Side-chain swaps in a minibinder against a DUF192 protein

The target is a DUF192 domain-containing protein from Eggerthella lenta, and the sequence used may cover just one domain of it. Its site combines an exposed, partly hydrophobic helix with loops rich in arginine and histidine.

Target sequence: MGLSALQKLRFEFDMRRRYVAIRTRGQTVATDVLWARSFLARGRGLLGTHGLTPGRDGCLLDPCRRIHCHGMKYPIDTIHLSREFYIVGLERVDIGKTGARFKGSRCVLELASGEIERCGLKAGDRLSIDPSRVG

Starting minibinder, 83 residues: MILEIARRALEEAGFEVVSVERTSEIEERVEDGERYFVAKVRFRDKEGNEHDEFLLFIVLKPGSDDLENAPSFAVPAGPEFEE

Structure prediction before any mutation:
């Protein structure tokens, strides 16, 4: 038997948890954020999409310390987070560009362009992850 | 066929591809219920730039082994995969 019963059960749980809500200071930042943790999910990111609905859509690349926008159809706001989901860097990345590195970054939240300003996100803010319900 | 898929994926990523070659074995993987193939590719663009470290992903549709019509994309191997 290649995998233990516990490992198989954990795998099945992980497959069912793809979207989360992101919140800070009691306010919702985005309701339907793709939590991209697998190799394929992180490579794909938001490719093939044509826009993000502010306040709803996003992608949390985890682990990830730097992003690129080659093949993207629109610019994005990027939020670099520590392991505890404190904001350590904020940057808008244009189509075809590669984002900067930020000290302490362990994952990157991608949102619609303008969402950093709209949500008032600043370095030192802590984000939380909650289950998302689609539909 | 793989190099044609790679060229198409790179063109969709915004590059004008002059030549492309595969630089790794093709690996089949399964993640989150999706079967896919991944390989490293290298290519030269119309401006003469060499791009050495891209990944080609070919994601099979559920229940299909059809590579030619599967969604595909190519991305730089470094930024999003660095520790």
């Amino acid at each position: 038997m290649g995998l233990s019963a516990l490992q198989k059960l954990r795998f099945e749980f992980d497959m069912r948890r793809r979207y989360v809500a992101i919140r800070t200071r009691g306010q919702t930042v985005a309701t339907d954020v793709l939590w991209a943790r697998s190799f394929l999910a992180r490579g794909r990111g938001l490719l093939g999409t044509h826009g993000l609905t502010p306040g709803r859509d996003g992608c949390l690349l985890d682990p990830c310390r730097r992003i690129h926008c080659h093949g993207m159809k629109y610019p994005i706001d990027t939020i670099h987070l520590s392991r505890e989901f404190y904001i350590v860097g904020l940057e808008r990345v244009d189509i075809g560009k590669t984002g900067a590195r930020f000290k302490g970054s362990r994952c990157v939240l991608e949102l619609a362009s303008g969402e950093i300003e709209r949500c008032g996100l600043k370095a030192g803010d802590r984000l939380s992850i909650d289950p998302s319900r689609v539909g | 066929m793989i190099l044609e898929i790679a060229r198409r994926a790179l063109e969709e990523a915004g590059f004008e591809v002059v030549s492309v070659e595969r630089t790794s074995e093709i690996e089949e993987r399964v993640e989150d219920g999706e079967r896919y193939f991944v390989a490293k590719v290298r290519f030269r663009d119309k401006e003469g730039n060499e791009h050495d470290e891209f990944l080609l992903f070919i994601v099979l549709k559920p229940g299909s082994d059809d590579l030619e019509n599967a969604p595909s994309f190519a991305v730089p191997a470094g930024p999003e995969f660095e520790e």

All structures and binding effects here are computed, with no experiment to confirm them. Each mutant is made from the best design so far and compared with it. Swaps are always in the binder, and target residues are labelled as such.

1. Problem: What does L60->P do in a binder loop? Solution: It is predicted to be neutral. Neither leucine nor proline keeps in contact with the target here, which probably explains the tolerance. Binder E31 loses its hydrogen bond to target S38, and binder D32 leaves target R18, at no evident cost. The starting design stays.

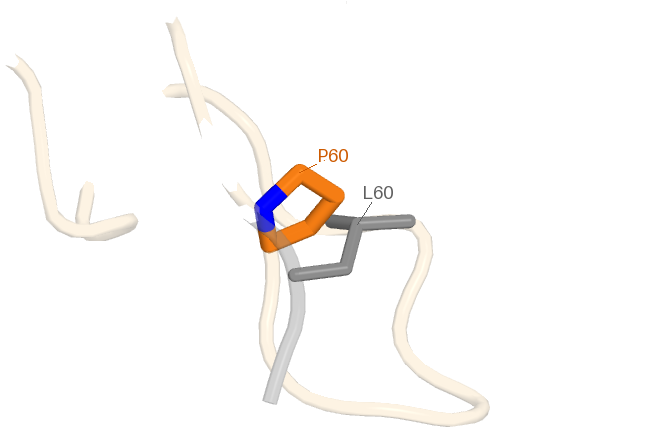
L60->P, with the old side chain gray and the new one orange; target residues, blue in close-ups, are too distant to be drawn here. These views use one predicted model apiece and draw its polar contacts as dashes; the text goes by what most predictions agree on, which may be fewer bonds.

2. Problem: How does E31->L fare in the second strand? Solution: The modelled interaction gets much weaker, and the swap is dropped. E31 lies against target F39 and hydrogen bonds to target S38 and the backbone of target F39 and L40. With leucine, the binder cannot be placed reliably. A bulky, greasy side chain probably fits poorly against these polar groups.

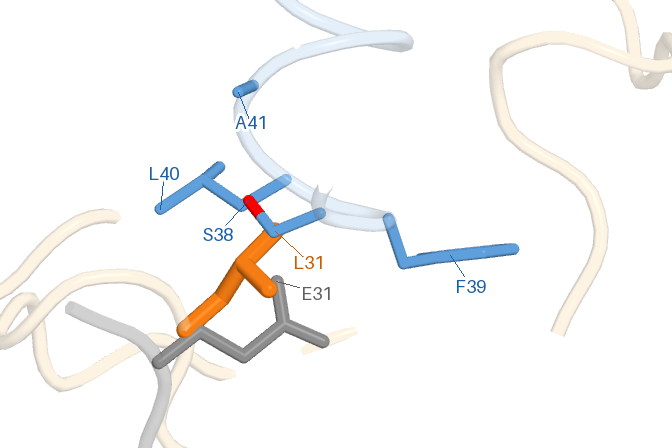
E31->L, laid onto the earlier pose, beside target S38, F39, L40 and A41.

3. Problem: What follows from Y36->V in the third strand? Solution: This mutant is predicted to be strongly deleterious and is set aside. The tyrosine ring rests on target L40, whereas the valine mutant has no convincing bound arrangement. Valine is hydrophobic and suits a strand, but it is probably too short to cover that leucine.

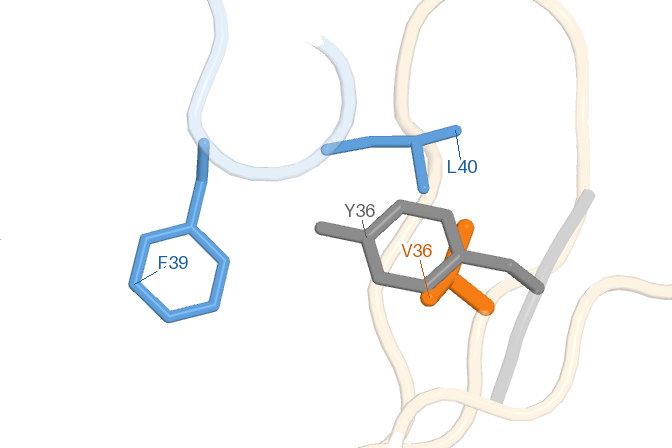
Y36->V next to target F39 and L40.

4. Problem: What is the effect of F57->E in the fourth strand? Solution: Predicted binding falls sharply, so F57 stays. Its ring covers target F39, L40 and G43 on the helix, and with glutamate the binder's placement becomes uncertain. The likely cost is trading a broad nonpolar contact for a charge that is hard to bury.

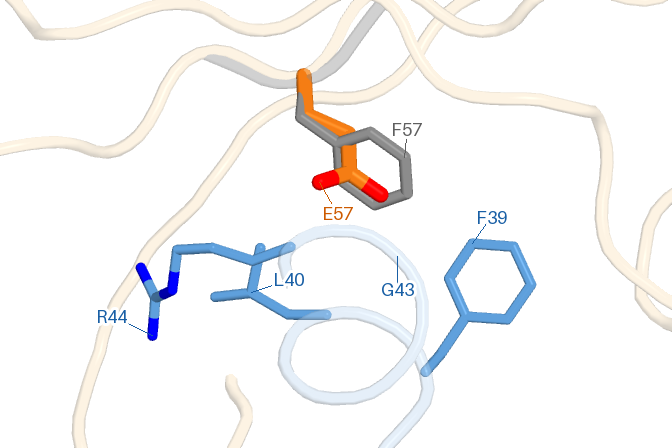
F57->E, laid onto the earlier pose, with target F39, L40, G43 and R44.

5. Problem: How does the loop swap D32->W turn out? Solution: It is predicted to be highly deleterious and is discarded. D32 touches target R18 and hydrogen bonds to target S38, while the tryptophan mutant yields no dependable complex. A small acid plausibly suits this polar, arginine-rich edge better than a large ring does.

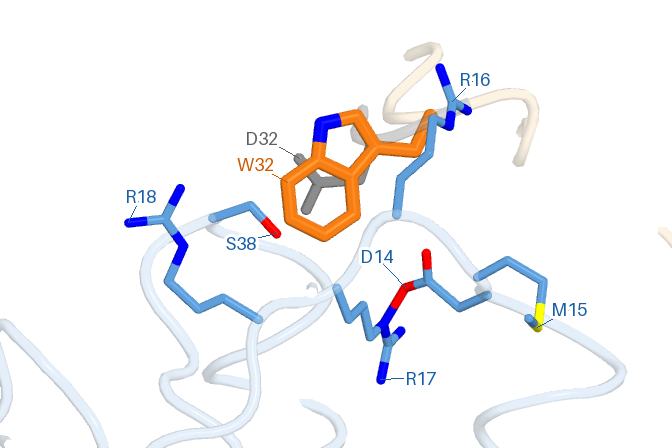
D32->W among target D14, M15, R16, R17, R18 and S38.

6. Problem: What happens with E31->A in the second strand? Solution: The modelled interaction is about unchanged, and the swap is not kept. Alanine only grazes target S38 and L40, giving up the glutamate's hydrogen bonds. Binder R29 and V59 also lose touch with target F39 and L40, respectively. Those bonds therefore seem dispensable, suggesting that leucine's trouble comes from misplaced bulk.

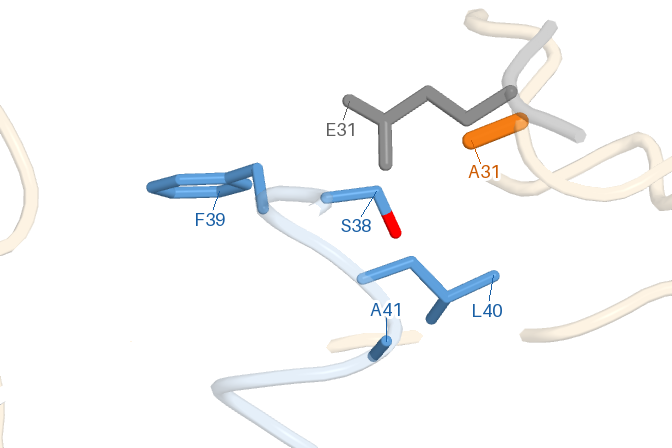
E31->A beside target S38, F39, L40 and A41.

7. Problem: What does A13->T do in the first helix? Solution: The prediction is neutral, so A13 remains. Its backbone hydrogen bonds to the backbone of target G71, whereas threonine instead leans on target H70 and G71. One modest contact appears to substitute for another.

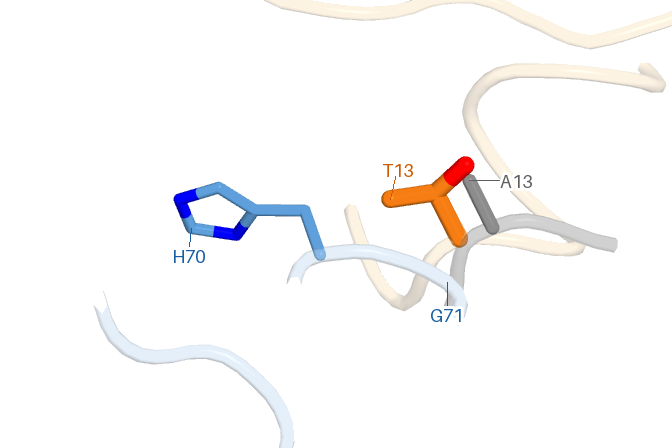
A13->T near target H70 and G71.

8. Problem: How does the design respond to F73->E in the fifth strand? Solution: Its modelled interaction becomes far weaker, and the swap is rejected. F73 spreads across target L40, G43, R44 and L47, while glutamate merely brushes target R44 and L47. Glycine has no side chain, so target G43 probably leaves a hollow that suits a ring. A nearby positive charge apparently cannot make up for leaving it empty.

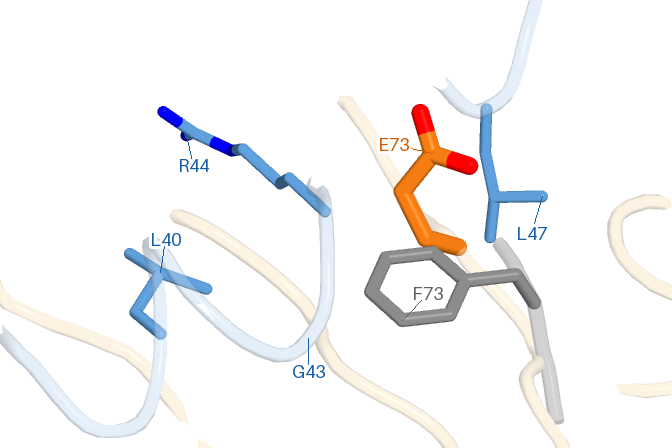
F73->E facing target L40, G43, R44 and L47.

9. Problem: What comes of L56->F + P71->I, in the fourth strand and a loop? Solution: Together they are predicted to be neutral, and neither is carried forward. Neither position engages the target before or after. Binder E31 gains contact with target L40 as binder D32 loses target R18. Extra hydrophobic bulk seems to offer little where it does not reach the target.

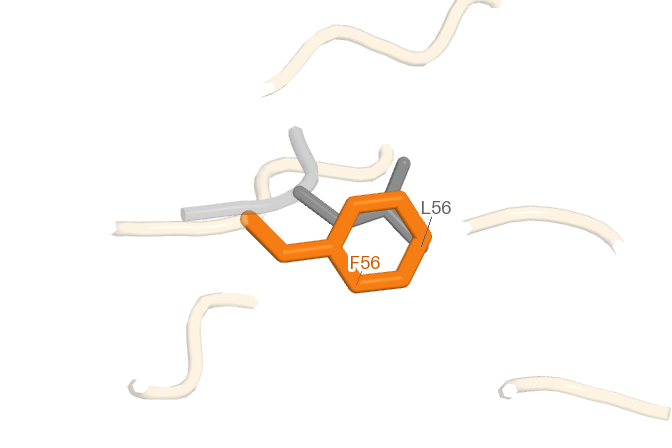
L56->F, with no target residue near enough to draw.

10. Problem: What about E53->W + E82->Y, in the fourth strand and the C-terminal tail? Solution: The pair is predicted to be beneficial and gives the new best design so far. Position 82 exchanges a salt bridge with target R101 for a backbone hydrogen bond to target R42. Position 53 has no lasting target contact in either form. Binder F81 moves from target F39 and R42 to target R66 and T98, and binder D32 leaves target R18. A better seated tail may explain the gain, but neither swap is tested alone.

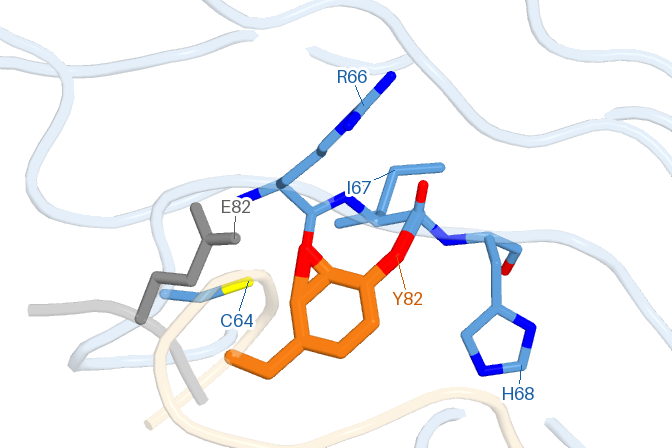
E82->Y, with the old binder laid onto the new pose, near target C64, R66, I67 and H68.

11. Problem: What does V59->P do in the loop after the fourth strand? Solution: The modelled interaction gets stronger, and P59 joins W53 and Y82 in the best design so far. Valine touches target L40 but proline has no persistent contact, so the benefit looks indirect. Binder W53 now meets target H70, binder F54 meets target F39, and binder I58 meets target L40. Binder R29 and L55 leave target F39, and binder E31 loses its hydrogen bond to target S38. Proline restricts the backbone and may reset which neighbouring side chains face the target.

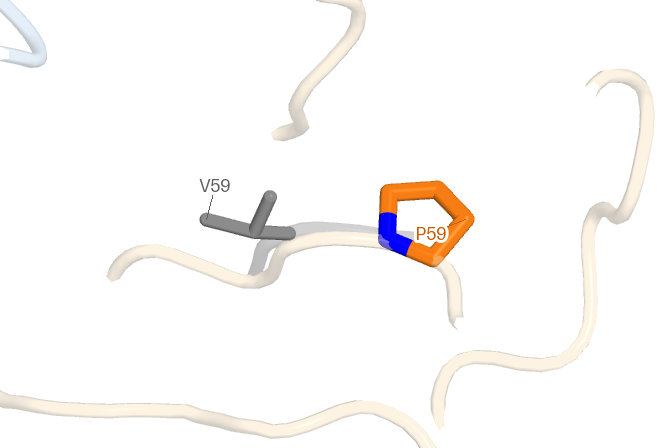
V59->P, with the old binder laid onto the new pose and no target residue close enough to show.

12. Problem: How does F81->I fare in the tail? Solution: It is predicted to be strongly deleterious, so F81 is retained. The ring lies against target R66, I67, H68 and T98, of which isoleucine keeps only R66 and H68. The binder shifts, its Y82 leaves target F39, and its E83 loses a backbone hydrogen bond to target R65. New contacts elsewhere do not compensate. This patch seems to need a ring's reach and flatness as well as hydrophobicity.

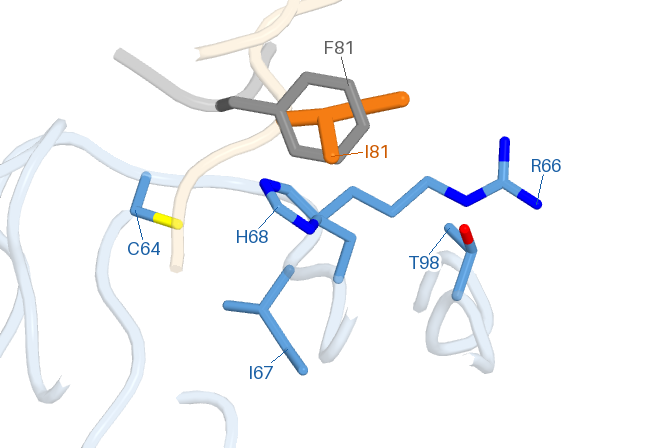
F81->I with target C64, R66, I67, H68 and T98.

13. Problem: What is the result of E31->R in the second strand? Solution: The computed interaction is much weaker, and the swap is dropped. E31 sits against target S38 and F39 and hydrogen bonds to the backbone of target F39 and L40. The arginine mutant finds no reliable position. Arginine is long, cannot accept such bonds, and may be repelled by target R42. With leucine and alanine, this suggests a spot for an acid or something small.

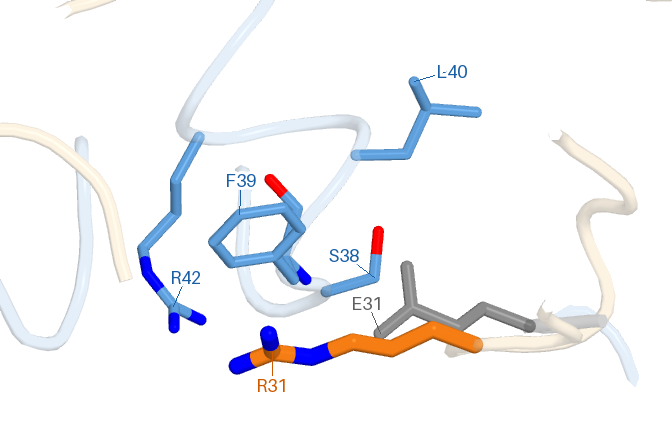
E31->R, laid onto the earlier pose, beside target S38, F39, L40 and R42.

14. Problem: What do A13->E + P79->I do, in the first helix and the tail? Solution: They are predicted to be very deleterious, and both are discarded. A13 rests on target H70 and P79 only skims target R65, while the mutant's placement is too uncertain to assign contacts. Glutamate could crowd the histidine, or losing proline could loosen the tail, but the contacts do not settle the cause.

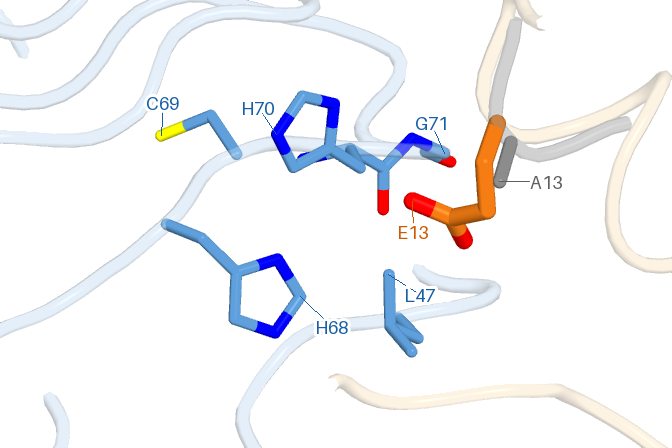
A13->E, laid onto the earlier pose, near target L47, H68, C69, H70 and G71.

15. Problem: How do the tail swaps E80->W + F81->T turn out? Solution: The modelled interaction weakens greatly, and neither is kept. E80 pairs its backbone with that of target R65 and R66 and forms salt bridges with target R66 and R101. In the repositioned mutant, W80 takes over the patch F81 held, target R66, I67, H68 and T98, while T81 hardly reaches target R42. Binder Y82 loses target F39 and its bond to target R42. Moving the ring along the chain apparently cannot replace the combined polar and aromatic grip.

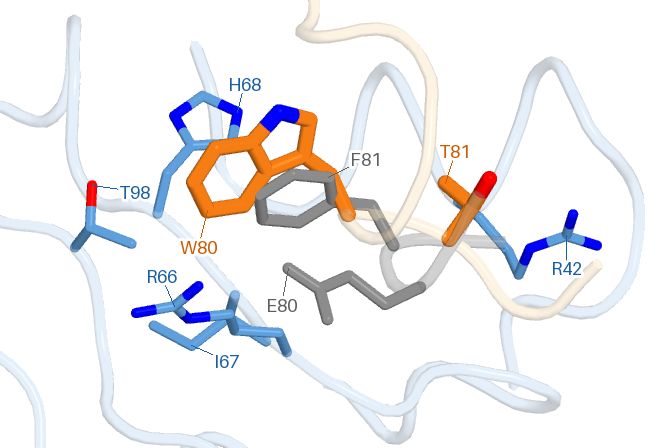
E80->W + F81->T, with the old binder laid onto the new pose, among target R42, R66, I67, H68 and T98.

16. Problem: What follows from F73->T + E80->S, in the fifth strand and the tail? Solution: A large deleterious effect is predicted, and the mutant is set aside. F73 covers target L40, G43, R44 and L47, and E80 holds target R65, R66 and R101. Neither smaller replacement stays in touch with the target, and the binder settles differently. Both losses plausibly matter, though their shares cannot be separated.

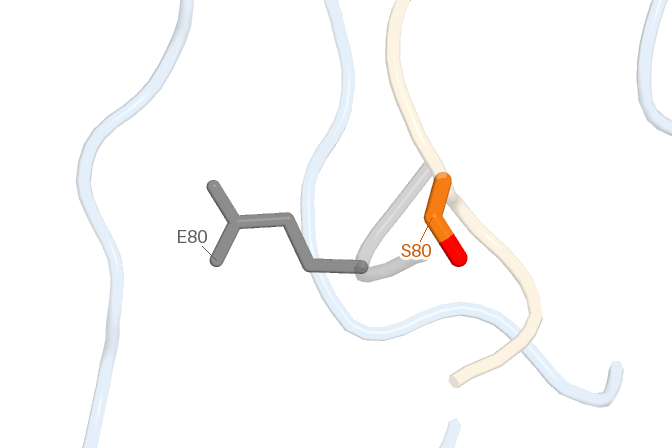
E80->S, with the old binder laid onto the new pose and no target residue within drawing distance.

17. Problem: What does L56->F do by itself in the fourth strand? Solution: It is predicted to be beneficial and enters the best design so far. L56 by now touches target F39, and phenylalanine extends that contact to target L40. Binder Y82 also gains target G43. The same swap was part of neutral mutant 9, where position 56 made no contact. The larger ring probably helps now because the strand presents it to the helix, although P71->I complicates that comparison.

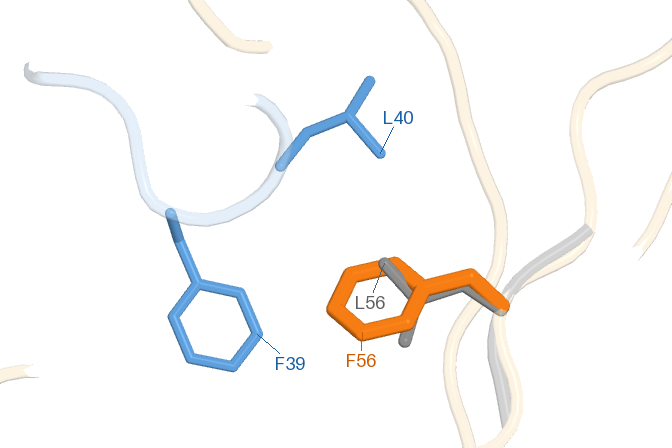
L56->F beside target F39 and L40.

18. Problem: What happens with E34->F + F56->A, in the third and fourth strands? Solution: The modelled interaction gets far weaker, so both are rejected. E34 touches target L40 and forms salt bridges with target R17 and R44. Phenylalanine there contacts target F13 and L40 but cannot pair with the charges. A56 loses the ring's hold on target F39 and L40, although binder V38 now reaches target F39. Lost charge pairing, lost helix coverage or both could be responsible.

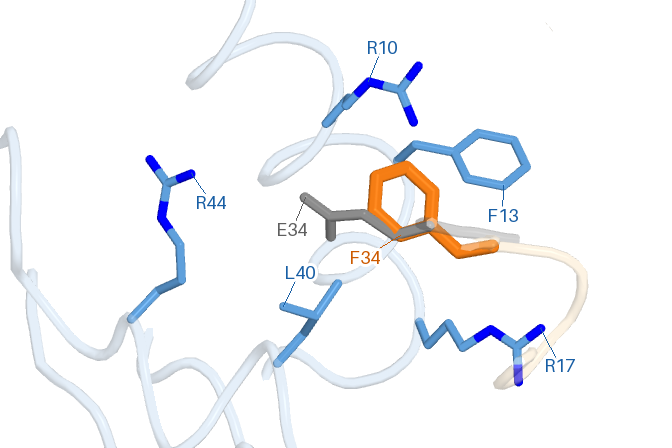
E34->F with target R10, F13, R17, L40 and R44.

The best design overall carries E53->W + L56->F + V59->P + E82->Y. Its modelled interaction is much stronger than the starting design's, and its interface is predicted with confidence.

Final sequence: MILEIARRALEEAGFEVVSVERTSEIEERVEDGERYFVAKVRFRDKEGNEHDWFLFFIPLKPGSDDLENAPSFAVPAGPEFYE

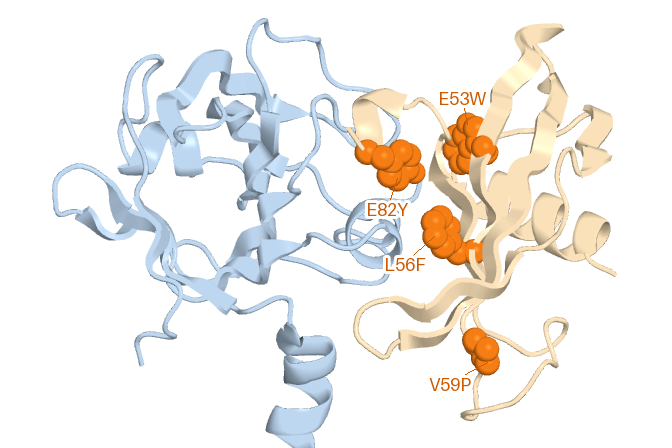
The whole final complex, with the target pale blue, the binder pale orange and the side chains that differ from the start as orange spheres.

For this target, the predictions favor aromatic cover over its helix. Binder Y36, F54 and F56 gather around target F39 and L40, while binder F73 lies over target G43 and its neighbours. Proline at binder position 59 appears to help arrange this surface, and added bulk seems most useful where it faces the target.

They also favor acids around that core: binder E34 by target R17 and R44, binder E80 by target R101, and binder D32 at the polar edge. Binder position 31 takes glutamate or, in the starting design, alanine. In the tail, the favored arrangement pairs the E80 backbone with target R65 and R66, sets the F81 ring against target R66, I67, H68 and T98, and lays Y82 on the helix. Binder A13, F15 and W53 surround target H70. The evidence for E34, W53, E80 and Y82 comes only from paired swaps.

The predictions argue against shrinking the interface rings or replacing them with acids, against leucine or arginine at binder position 31, and against a bulky ring at binder position 32.